# Fitting an antibody to aspartate 1-decarboxylase

The surface this antibody covers on aspartate 1-decarboxylase is a patchwork of strands, connecting loops and the edge of a helix. The binder is an Fv, the paired variable domains of a heavy and a light chain.

Target sequence: MNISLLRTKIHRATVTGADLNYEGSVSICPDLIKASGLLMNERVDIYNCNNGARFSTYVIKGKKGEICLNGAAARHVQKGDLVIICSYCGLSMDEAKKHEPTVVFVNAKNKVTEKRKEDRKNNK

Starting binder: VH: EVQLVESGGALVQPGRSLRLSCAASGFTLSKYFMHWVRQAPGKGLEWVSGIRANTNLTGYADSVKGRFTISRDNAKNSLYLQVNSLRAEDTALYYCVKEDPYYDRELFDTLTFEYWGQGTLVTVSS VL: DIVMTQFPLSLPVTPGEPASISCRSSQSLNPFNSDADLDWYLQKPGQSPQLLIYLASNRASGVPDRFSGSGSGTDFTLKISRVEAEDVGVYYCMQALKGYTFGQGTRLEIK

Predicted complex (target, then binder):
Amino acid sequence: MNISLLRTKIHRATVTGADLNYEGSVSICPDLIKASGLLMNERVDIYNCNNGARFSTYVIKGKKGEICLNGAAARHVQKGDLVIICSYCGLSMDEAKKHEPTVVFVNAKNKVTEKRKEDRKNNK
Amino acid sequence: EVQLVESGGALVQPGRSLRLSCAASGFTLSKYFMHWVRQAPGKGLEWVSGIRANTNLTGYADSVKGRFTISRDNAKNSLYLQVNSLRAEDTALYYCVKEDPYYDRELFDTLTFEYWGQGTLVTVSS
Amino acid sequence: DIVMTQFPLSLPVTPGEPASISCRSSQSLNPFNSDADLDWYLQKPGQSPQLLIYLASNRASGVPDRFSGSGSGTDFTLKISRVEAEDVGVYYCMQALKGYTFGQGTRLEIK
């Protein structure tokens, strides 16, 4: 039996652009891809802290500092909005007991300020 | 052309309050990260407060937290700093600052404190 | 909070000579990122500060090539290969990784 757990999260990143004319995706700064462990074309769920929108899309490599929502996803954001970008994984119950999701914190420039492993058993 | 014009600085006694204003022109203020940076006479620069684009999320230096409030008025395209419970160490020239994308050959590279006003002087003296 | 320390605080220089200003942070400015979030500003007498160097080593538009920045982690340097009279002023480093913190400033003067 597999359950879905948070794999990685980029917390409160700043949207730098929205482009209706492209295929649906999110363009993500390379440093954020590296810190989060997100893969190209990985499905992510995005939560807009400003307007409450929730939607899914795929990761593509963006430019330095970039968080750009492309295609239909662009309708859910505007430049300057705060978003949470989450990826989930399917794990067996045994794997889930040992799992620690990665959480990436950023400043207003989408620079990584802190990276944590979250321990569900000890997380306060 | 981007312009930032500060006003509201005055000579006041300790414990009093002022409202500093920054009138912006040449851009829509709410679309950019805006800041107040101060400089005591003969001293260095100190970041005081900032407000994010498109939100009311704000930040403050520890030295002013709880006493100062940053805000903006989108209709007037203006940034404000309410400075309460003023102390002698708050004496400074207060700059309004626009944090701007910096581009290298049309590629986004970072955000910097690109545009500064001329400052408004606050003097706290008994 | 990240503390920024500059040295020297005062730097008298003969025109045509090189100058070097150091800036040290209490924490790494690029522990997780490819670029260090360290900028340099010059405040000329009677003026507002102006950007010289961003991300430790990149010259801002219009800045002469006699200015160069280097460093990563916690140690950063601004160099002027040949000081000119118009270079007089106070130089500030600023970290922008966690909040915004300026160094104390380095006053460059012609002696």

All structures and binding effects here come from computer prediction, not laboratory measurement. Binder residues carry the prefix H: or L:, target residues have none, and numbering runs sequentially along each chain. Each trial is compared with the reference, the best design so far.

## R to V at position H:52, L to D at H:111, D to Y at L:35

Does the binder attach better after these mutations? No, it is predicted to attach less well, and they are dropped.

In the reference, H:R52 in CDR-H2 hydrogen-bonds to T14 and rests on L82, H:L111 in CDR-H3 lies against K109, and L:D35 in CDR-L1 forms a salt bridge with K64. The variant has no reliable pose, so the cost cannot be traced to one mutation.

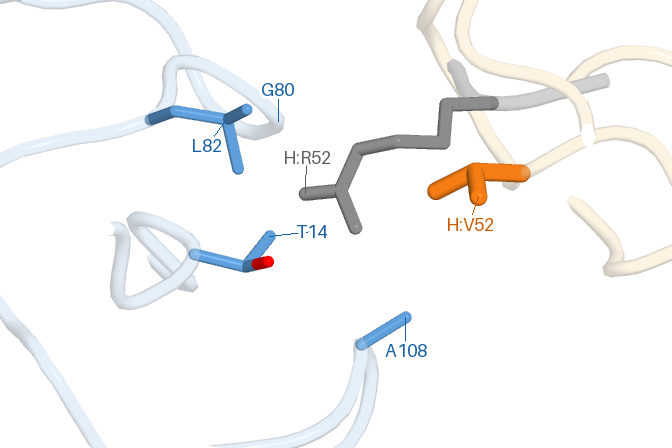
R to V at H:52 near T14, G80, L82 and A108, with the old side chain gray, the new one orange and target residues blue. Throughout, dashed lines are the polar contacts of just the one model drawn; the text follows the consensus of the predictions, so the two can differ.

## A to G at position L:96

Should this CDR-L3 mutation be avoided? No, it boosts predicted binding and enters the reference.

The backbone hydrogen bond to N107 survives the loss of the methyl group, and L:D35 gains a salt bridge with K111. Glycine may let the light-chain loops settle differently, though its own contacts do not explain the gain.

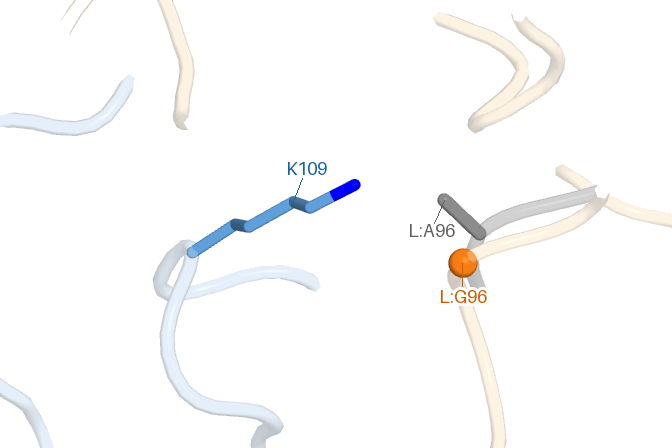
A to G at L:96, shown with K109.

## D to G at position H:109, D to N at L:35, D to S at L:37

Does this trio hurt binding? Yes, predicted binding suffers badly, and the reference stays.

L:D35 pairs with K64 and K111, L:D37 pairs with K109, and H:D109 grazes K64. With all of them neutralized, no convincing pose emerges. Stripping so much negative charge from opposite these lysines is the likely cause.

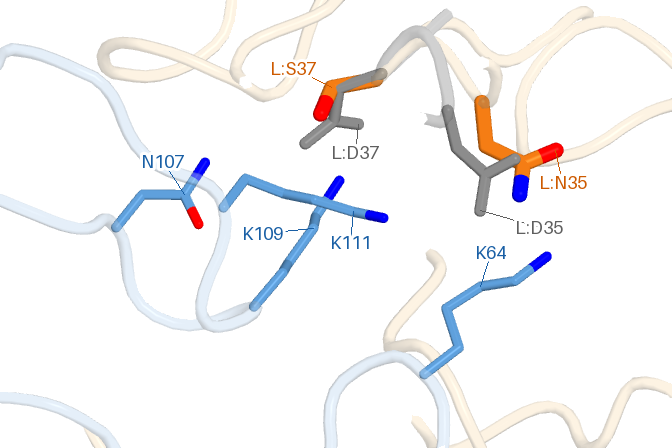
D to N at L:35 and D to S at L:37, overlaid on the reference pose with K64, N107, K109 and K111.

## N to P at position L:33, L to I at L:97

Does the binder hold on better with this pair? No, its predicted hold is far weaker, and both are discarded.

L:N33 rests against K111 and V112 and hydrogen-bonds to the V112 backbone. L:L97 touches T113 and bonds through its backbone to N107. Proline lacks asparagine's amide and isoleucine branches nearer the backbone, so either could disturb the fit, but the variant has no dependable pose to inspect.

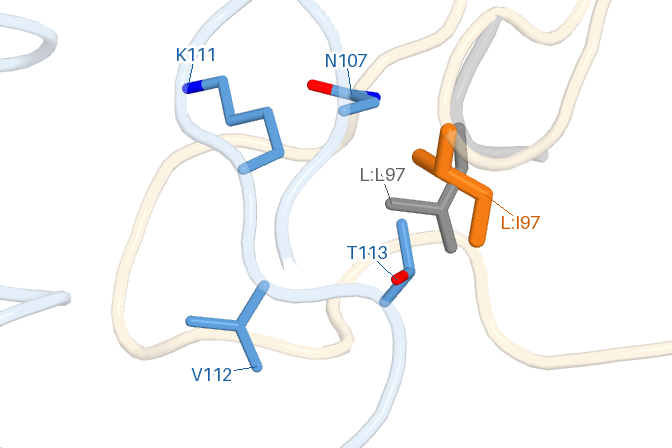
L to I at L:97, overlaid on the reference pose with N107, K111, V112 and T113.

## F to I at position L:32, D to L at L:35

Should these CDR-L1 mutations be avoided? Together, yes: predicted binding drops sharply, and neither is kept.

The L:F32 ring lies along the target from V112 to K115. Isoleucine offers less flat surface, and leucine cannot replace the salt bridges from L:D35 to K64 and K111. Either loss might explain why the variant finds no reliable placement.

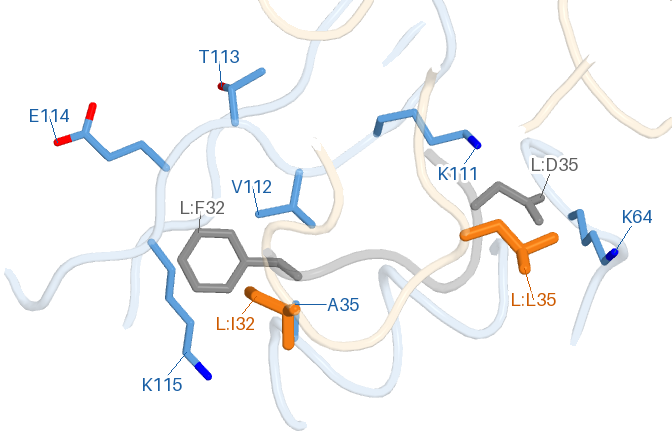
F to I at L:32 and D to L at L:35, with A35, K64 and K111 through K115.

## D to E at position L:35

Does a longer acid here hurt binding? No, predicted binding is essentially unchanged, and the reference keeps aspartate.

Glutamate retains the salt bridge with K64 but loses the one with K111. Elsewhere, H:N54 gains a backbone hydrogen bond to N50 and H:D109 settles against K64. With the charge preserved, extra length seems tolerable.

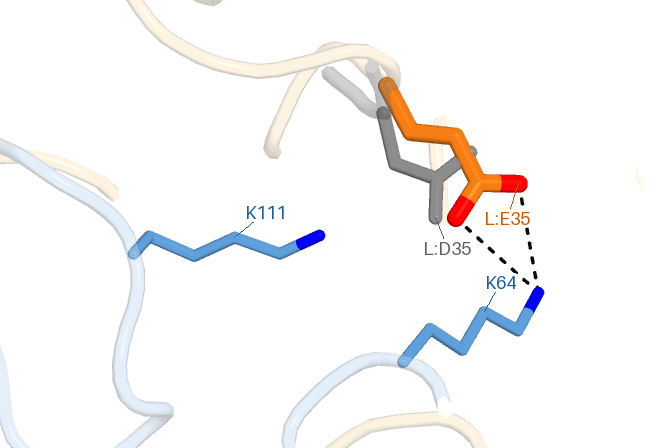
D to E at L:35, with K64 and K111.

## P to V at position H:101, L to I at H:107

Does the binder attach better after these CDR-H3 mutations? Yes, it is predicted to attach far better, and both join the reference.

H:P101 has no lasting target contact, whereas valine leans on K109. H:L107 touches K63, whereas isoleucine nestles against T16, G65 and K109 and makes a backbone-to-backbone hydrogen bond with K64.

The pose shifts too. In CDR-H2, hydrogen bonds to the K79 and G80 backbones give way to new packing on G80 and A108. Both new side chains branch close to the backbone, which may shape CDR-H3 to suit this surface, but the credit belongs to the pair.

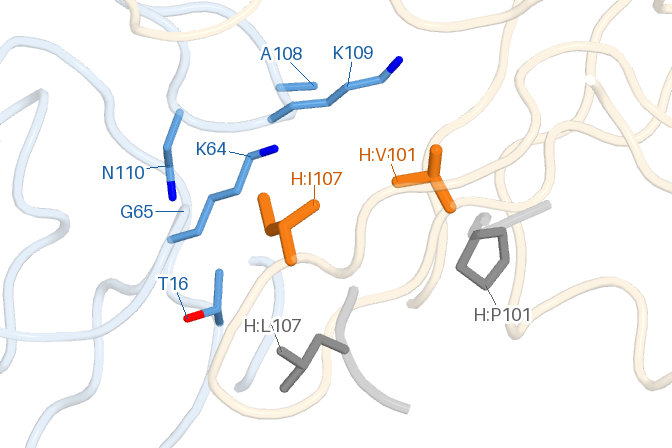
L to I at H:107 and P to V at H:101 with T16, K64, G65, A108, K109 and N110, the old binder overlaid on the new pose.

## R to W at position H:52, E to Y at H:106

Should this aromatic pair be avoided? Yes, modelled binding drops, and the reference stands.

Tryptophan keeps arginine's contact with A108 but loses its hydrogen bond to T14. Tyrosine still touches K63 and also reaches E66, but removes a negative charge beside a lysine. The added bulk apparently fails to repay the lost polar chemistry.

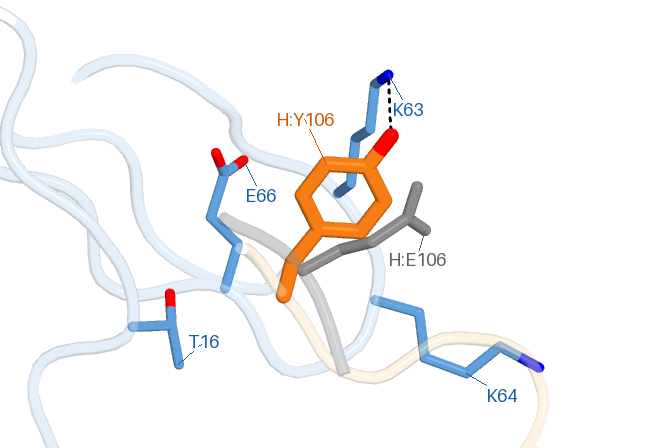
E to Y at H:106, with T16, K63, K64 and E66.

## T to G at position H:112, D to S at L:37

Do these smaller residues hurt binding? No, they are predicted to help, and both are carried forward.

H:T112 only brushes K109, and glycine makes no lasting contact. L:D37, paired with K111 in this reference, becomes a serine that hydrogen-bonds to the same lysine, while L:F32 loses touch with E114. These contacts do not explain the gain. They do suggest that L:37 can do without its charge while H:D109 and L:D35 remain.

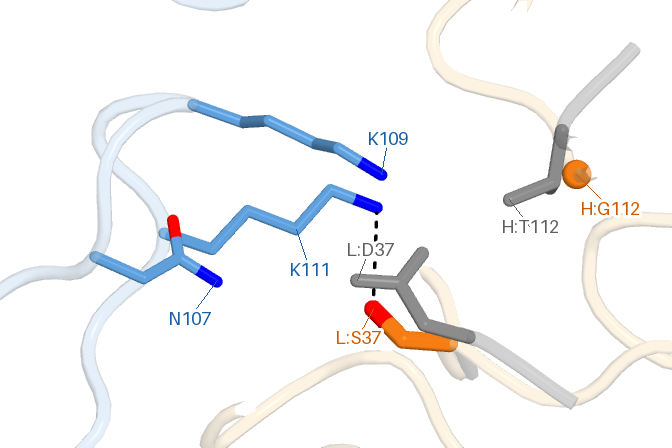
D to S at L:37 and T to G at H:112, with N107, K109 and K111.

## L to P at position H:111, S to T at L:34, G to A at L:96

Does the binder attach better with these three? Yes, the prediction improves, and this becomes the reference.

Neither leucine nor proline at H:111 holds a target contact here. Threonine keeps serine's hydrogen bonds to D31, and the restored alanine only skims N107 and K109. Elsewhere, H:D109 gains a salt bridge with K64, while H:F33 lets go of K109 and L:S37 of K111.

Proline may stiffen CDR-H3 in a useful shape, though its effect is not isolated. The earlier benefit of glycine at L:96 may depend on its surroundings.

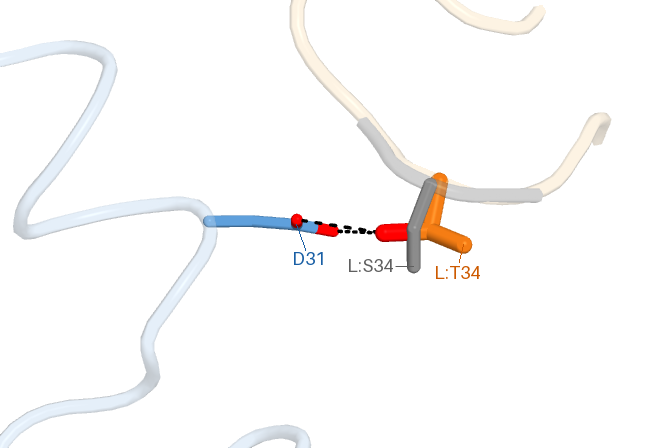
S to T at L:34, with D31.

## R to W at position H:105, Y to D at L:100

Should this combination be avoided? Yes, predicted binding falls steeply, and it is set aside.

H:R105 forms salt bridges with D19 and E66 and hydrogen-bonds through its backbone to T16, while L:Y100 in CDR-L3 merely grazes K109. The variant has no trustworthy pose. Losing arginine's charge at this acidic spot is the likelier cause, although the tyrosine could be supporting the binder's own structure.

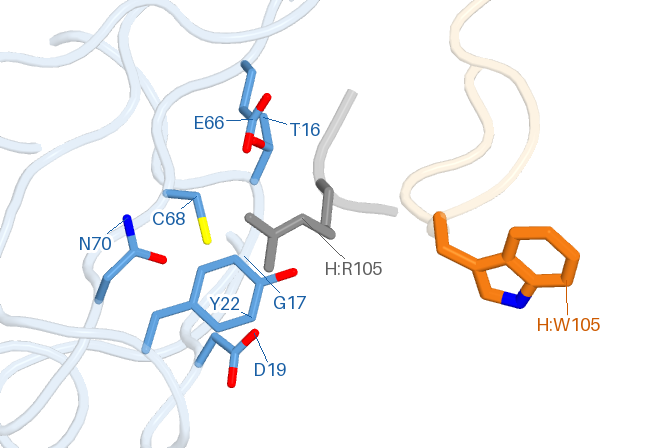
R to W at H:105, overlaid on the reference pose with T16, G17, D19, Y22, E66, C68 and N70.

## Y to V at position H:103, F to L at L:32

Does replacing these rings hurt binding? Yes, it hurts in the prediction, so both rings stay.

H:Y103 spreads over T14, T16 and G80 and hydrogen-bonds to the A108 backbone. Valine keeps T16 and a backbone bond to K79 but cannot reach the rest. Leucine at L:32 retains V112 and K115 and adds A35, which makes the tyrosine the more probable loss.

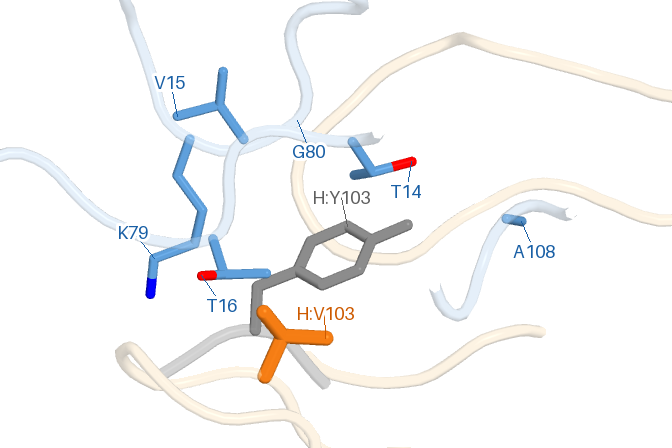
Y to V at H:103, with T14, V15, T16, K79, G80 and A108.

## E to D at position H:99, I to K at H:107, D to H at L:35

Does the binder attach better after these mutations? No, it is expected to attach far less well, and none is kept.

Aspartate at H:99 preserves the CDR-H3 salt bridge with K109. Lysine at H:107 loses all of isoleucine's contacts, and histidine at L:35 manages only a hydrogen bond to K64. The pose shifts, and H:Y103 loses its hold on T16, K79 and A108. Adding a positive charge and removing a negative one probably sits poorly among the target's lysines.

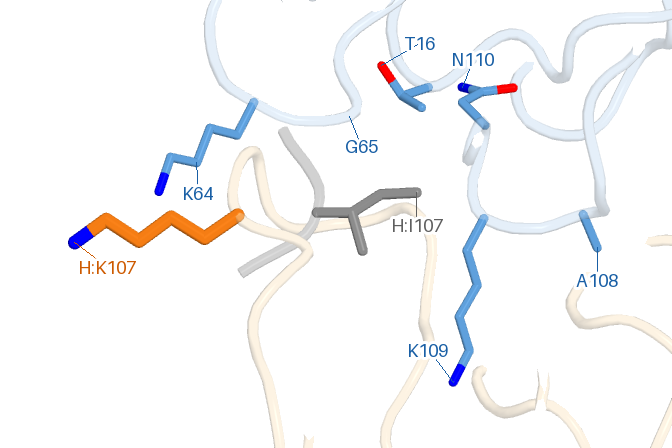
I to K at H:107, with T16, K64, G65, A108, K109 and N110.

## I to D at position H:107

Should an acid here be avoided? Yes, predicted binding drops, and isoleucine remains.

Aspartate keeps neither the packing on T16, G65 and K109 nor the backbone bond with K64. H:Y103 also slips from T14, K79 and G80. Despite the nearby lysines, this spot seems to want nonpolar shape, since neither charge tried here engages it.

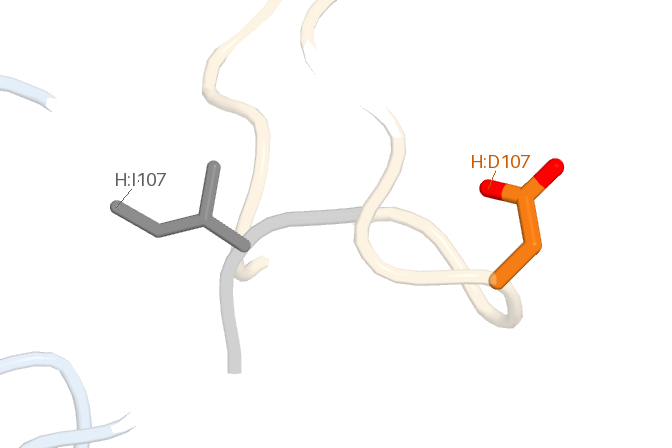
I to D at H:107, with the old binder overlaid on the new pose and no target residue near enough to draw.

## R to Y at position H:52, T to Y at L:34

Do these tyrosines hurt binding? Yes, computed binding is weaker, and the reference is unchanged.

Tyrosine at H:52 touches A108 just as arginine does. At L:34, the ring lies on D31, K111 and V112 and bonds to the V112 backbone, but gives up threonine's hydrogen bonds to D31. Packing elsewhere shows both gains and losses. A small hydroxyl may suit D31 better, though the H:52 mutation could also be responsible.

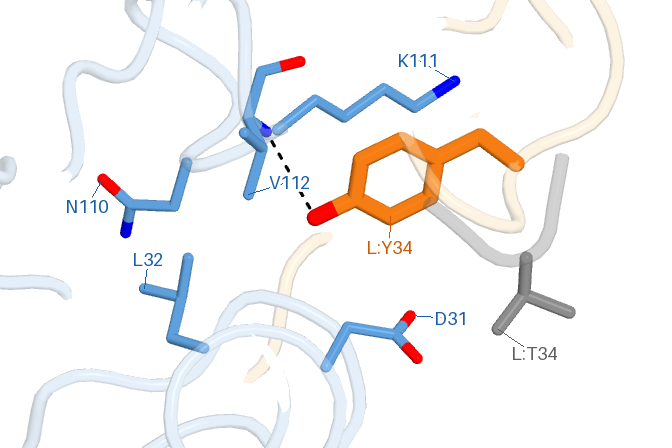
T to Y at L:34, with D31, L32, N110, K111 and V112.

## What this target wants from a binder

The best design comes from the tenth trial and is predicted to bind far better than the start, with a confidently modelled interface. It carries H:V101, H:I107, H:P111, H:G112, L:T34 and L:S37, with L:96 back at alanine.

Final binder: VH: EVQLVESGGALVQPGRSLRLSCAASGFTLSKYFMHWVRQAPGKGLEWVSGIRANTNLTGYADSVKGRFTISRDNAKNSLYLQVNSLRAEDTALYYCVKEDVYYDREIFDTPGFEYWGQGTLVTVSS VL: DIVMTQFPLSLPVTPGEPASISCRSSQSLNPFNTDASLDWYLQKPGQSPQLLIYLASNRASGVPDRFSGSGSGTDFTLKISRVEAEDVGVYYCMQALKGYTFGQGTRLEIK

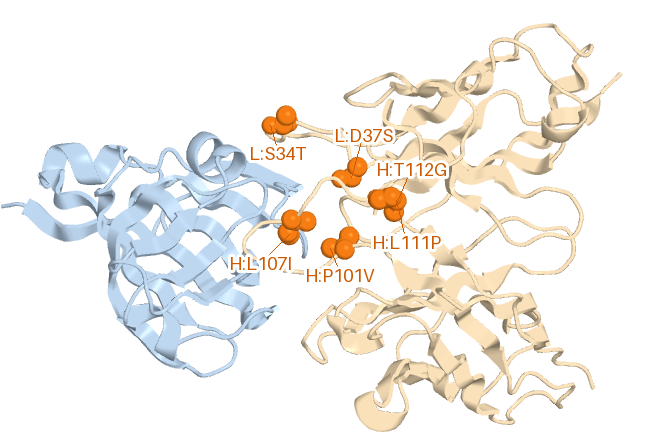
The final complex, with the target pale blue, the binder pale orange and side chains that differ from the start as orange spheres.

The predictions favor a closely fitted CDR-H3, with branched nonpolar side chains at H:101 and H:107 against K109, and the H:Y103 ring spanning T14, T16 and G80. Around these, they favor matched charges: H:R105 facing D19 and E66, and acids at H:99, H:106, H:109 and L:35 facing K109, K63, K64 and K111.

On the light chain, the favored arrangement has a small hydroxyl at L:34 for D31, L:F32 and L:N33 along V112, and L:L97 by N107 and T113. Many of these preferences are inferred from grouped mutations.

The predictions argue against a charge at H:107 and against stripping several acids at once. Replacing H:R52 or putting a nonacidic residue at L:35 also looks risky, although each is tried only alongside other mutations.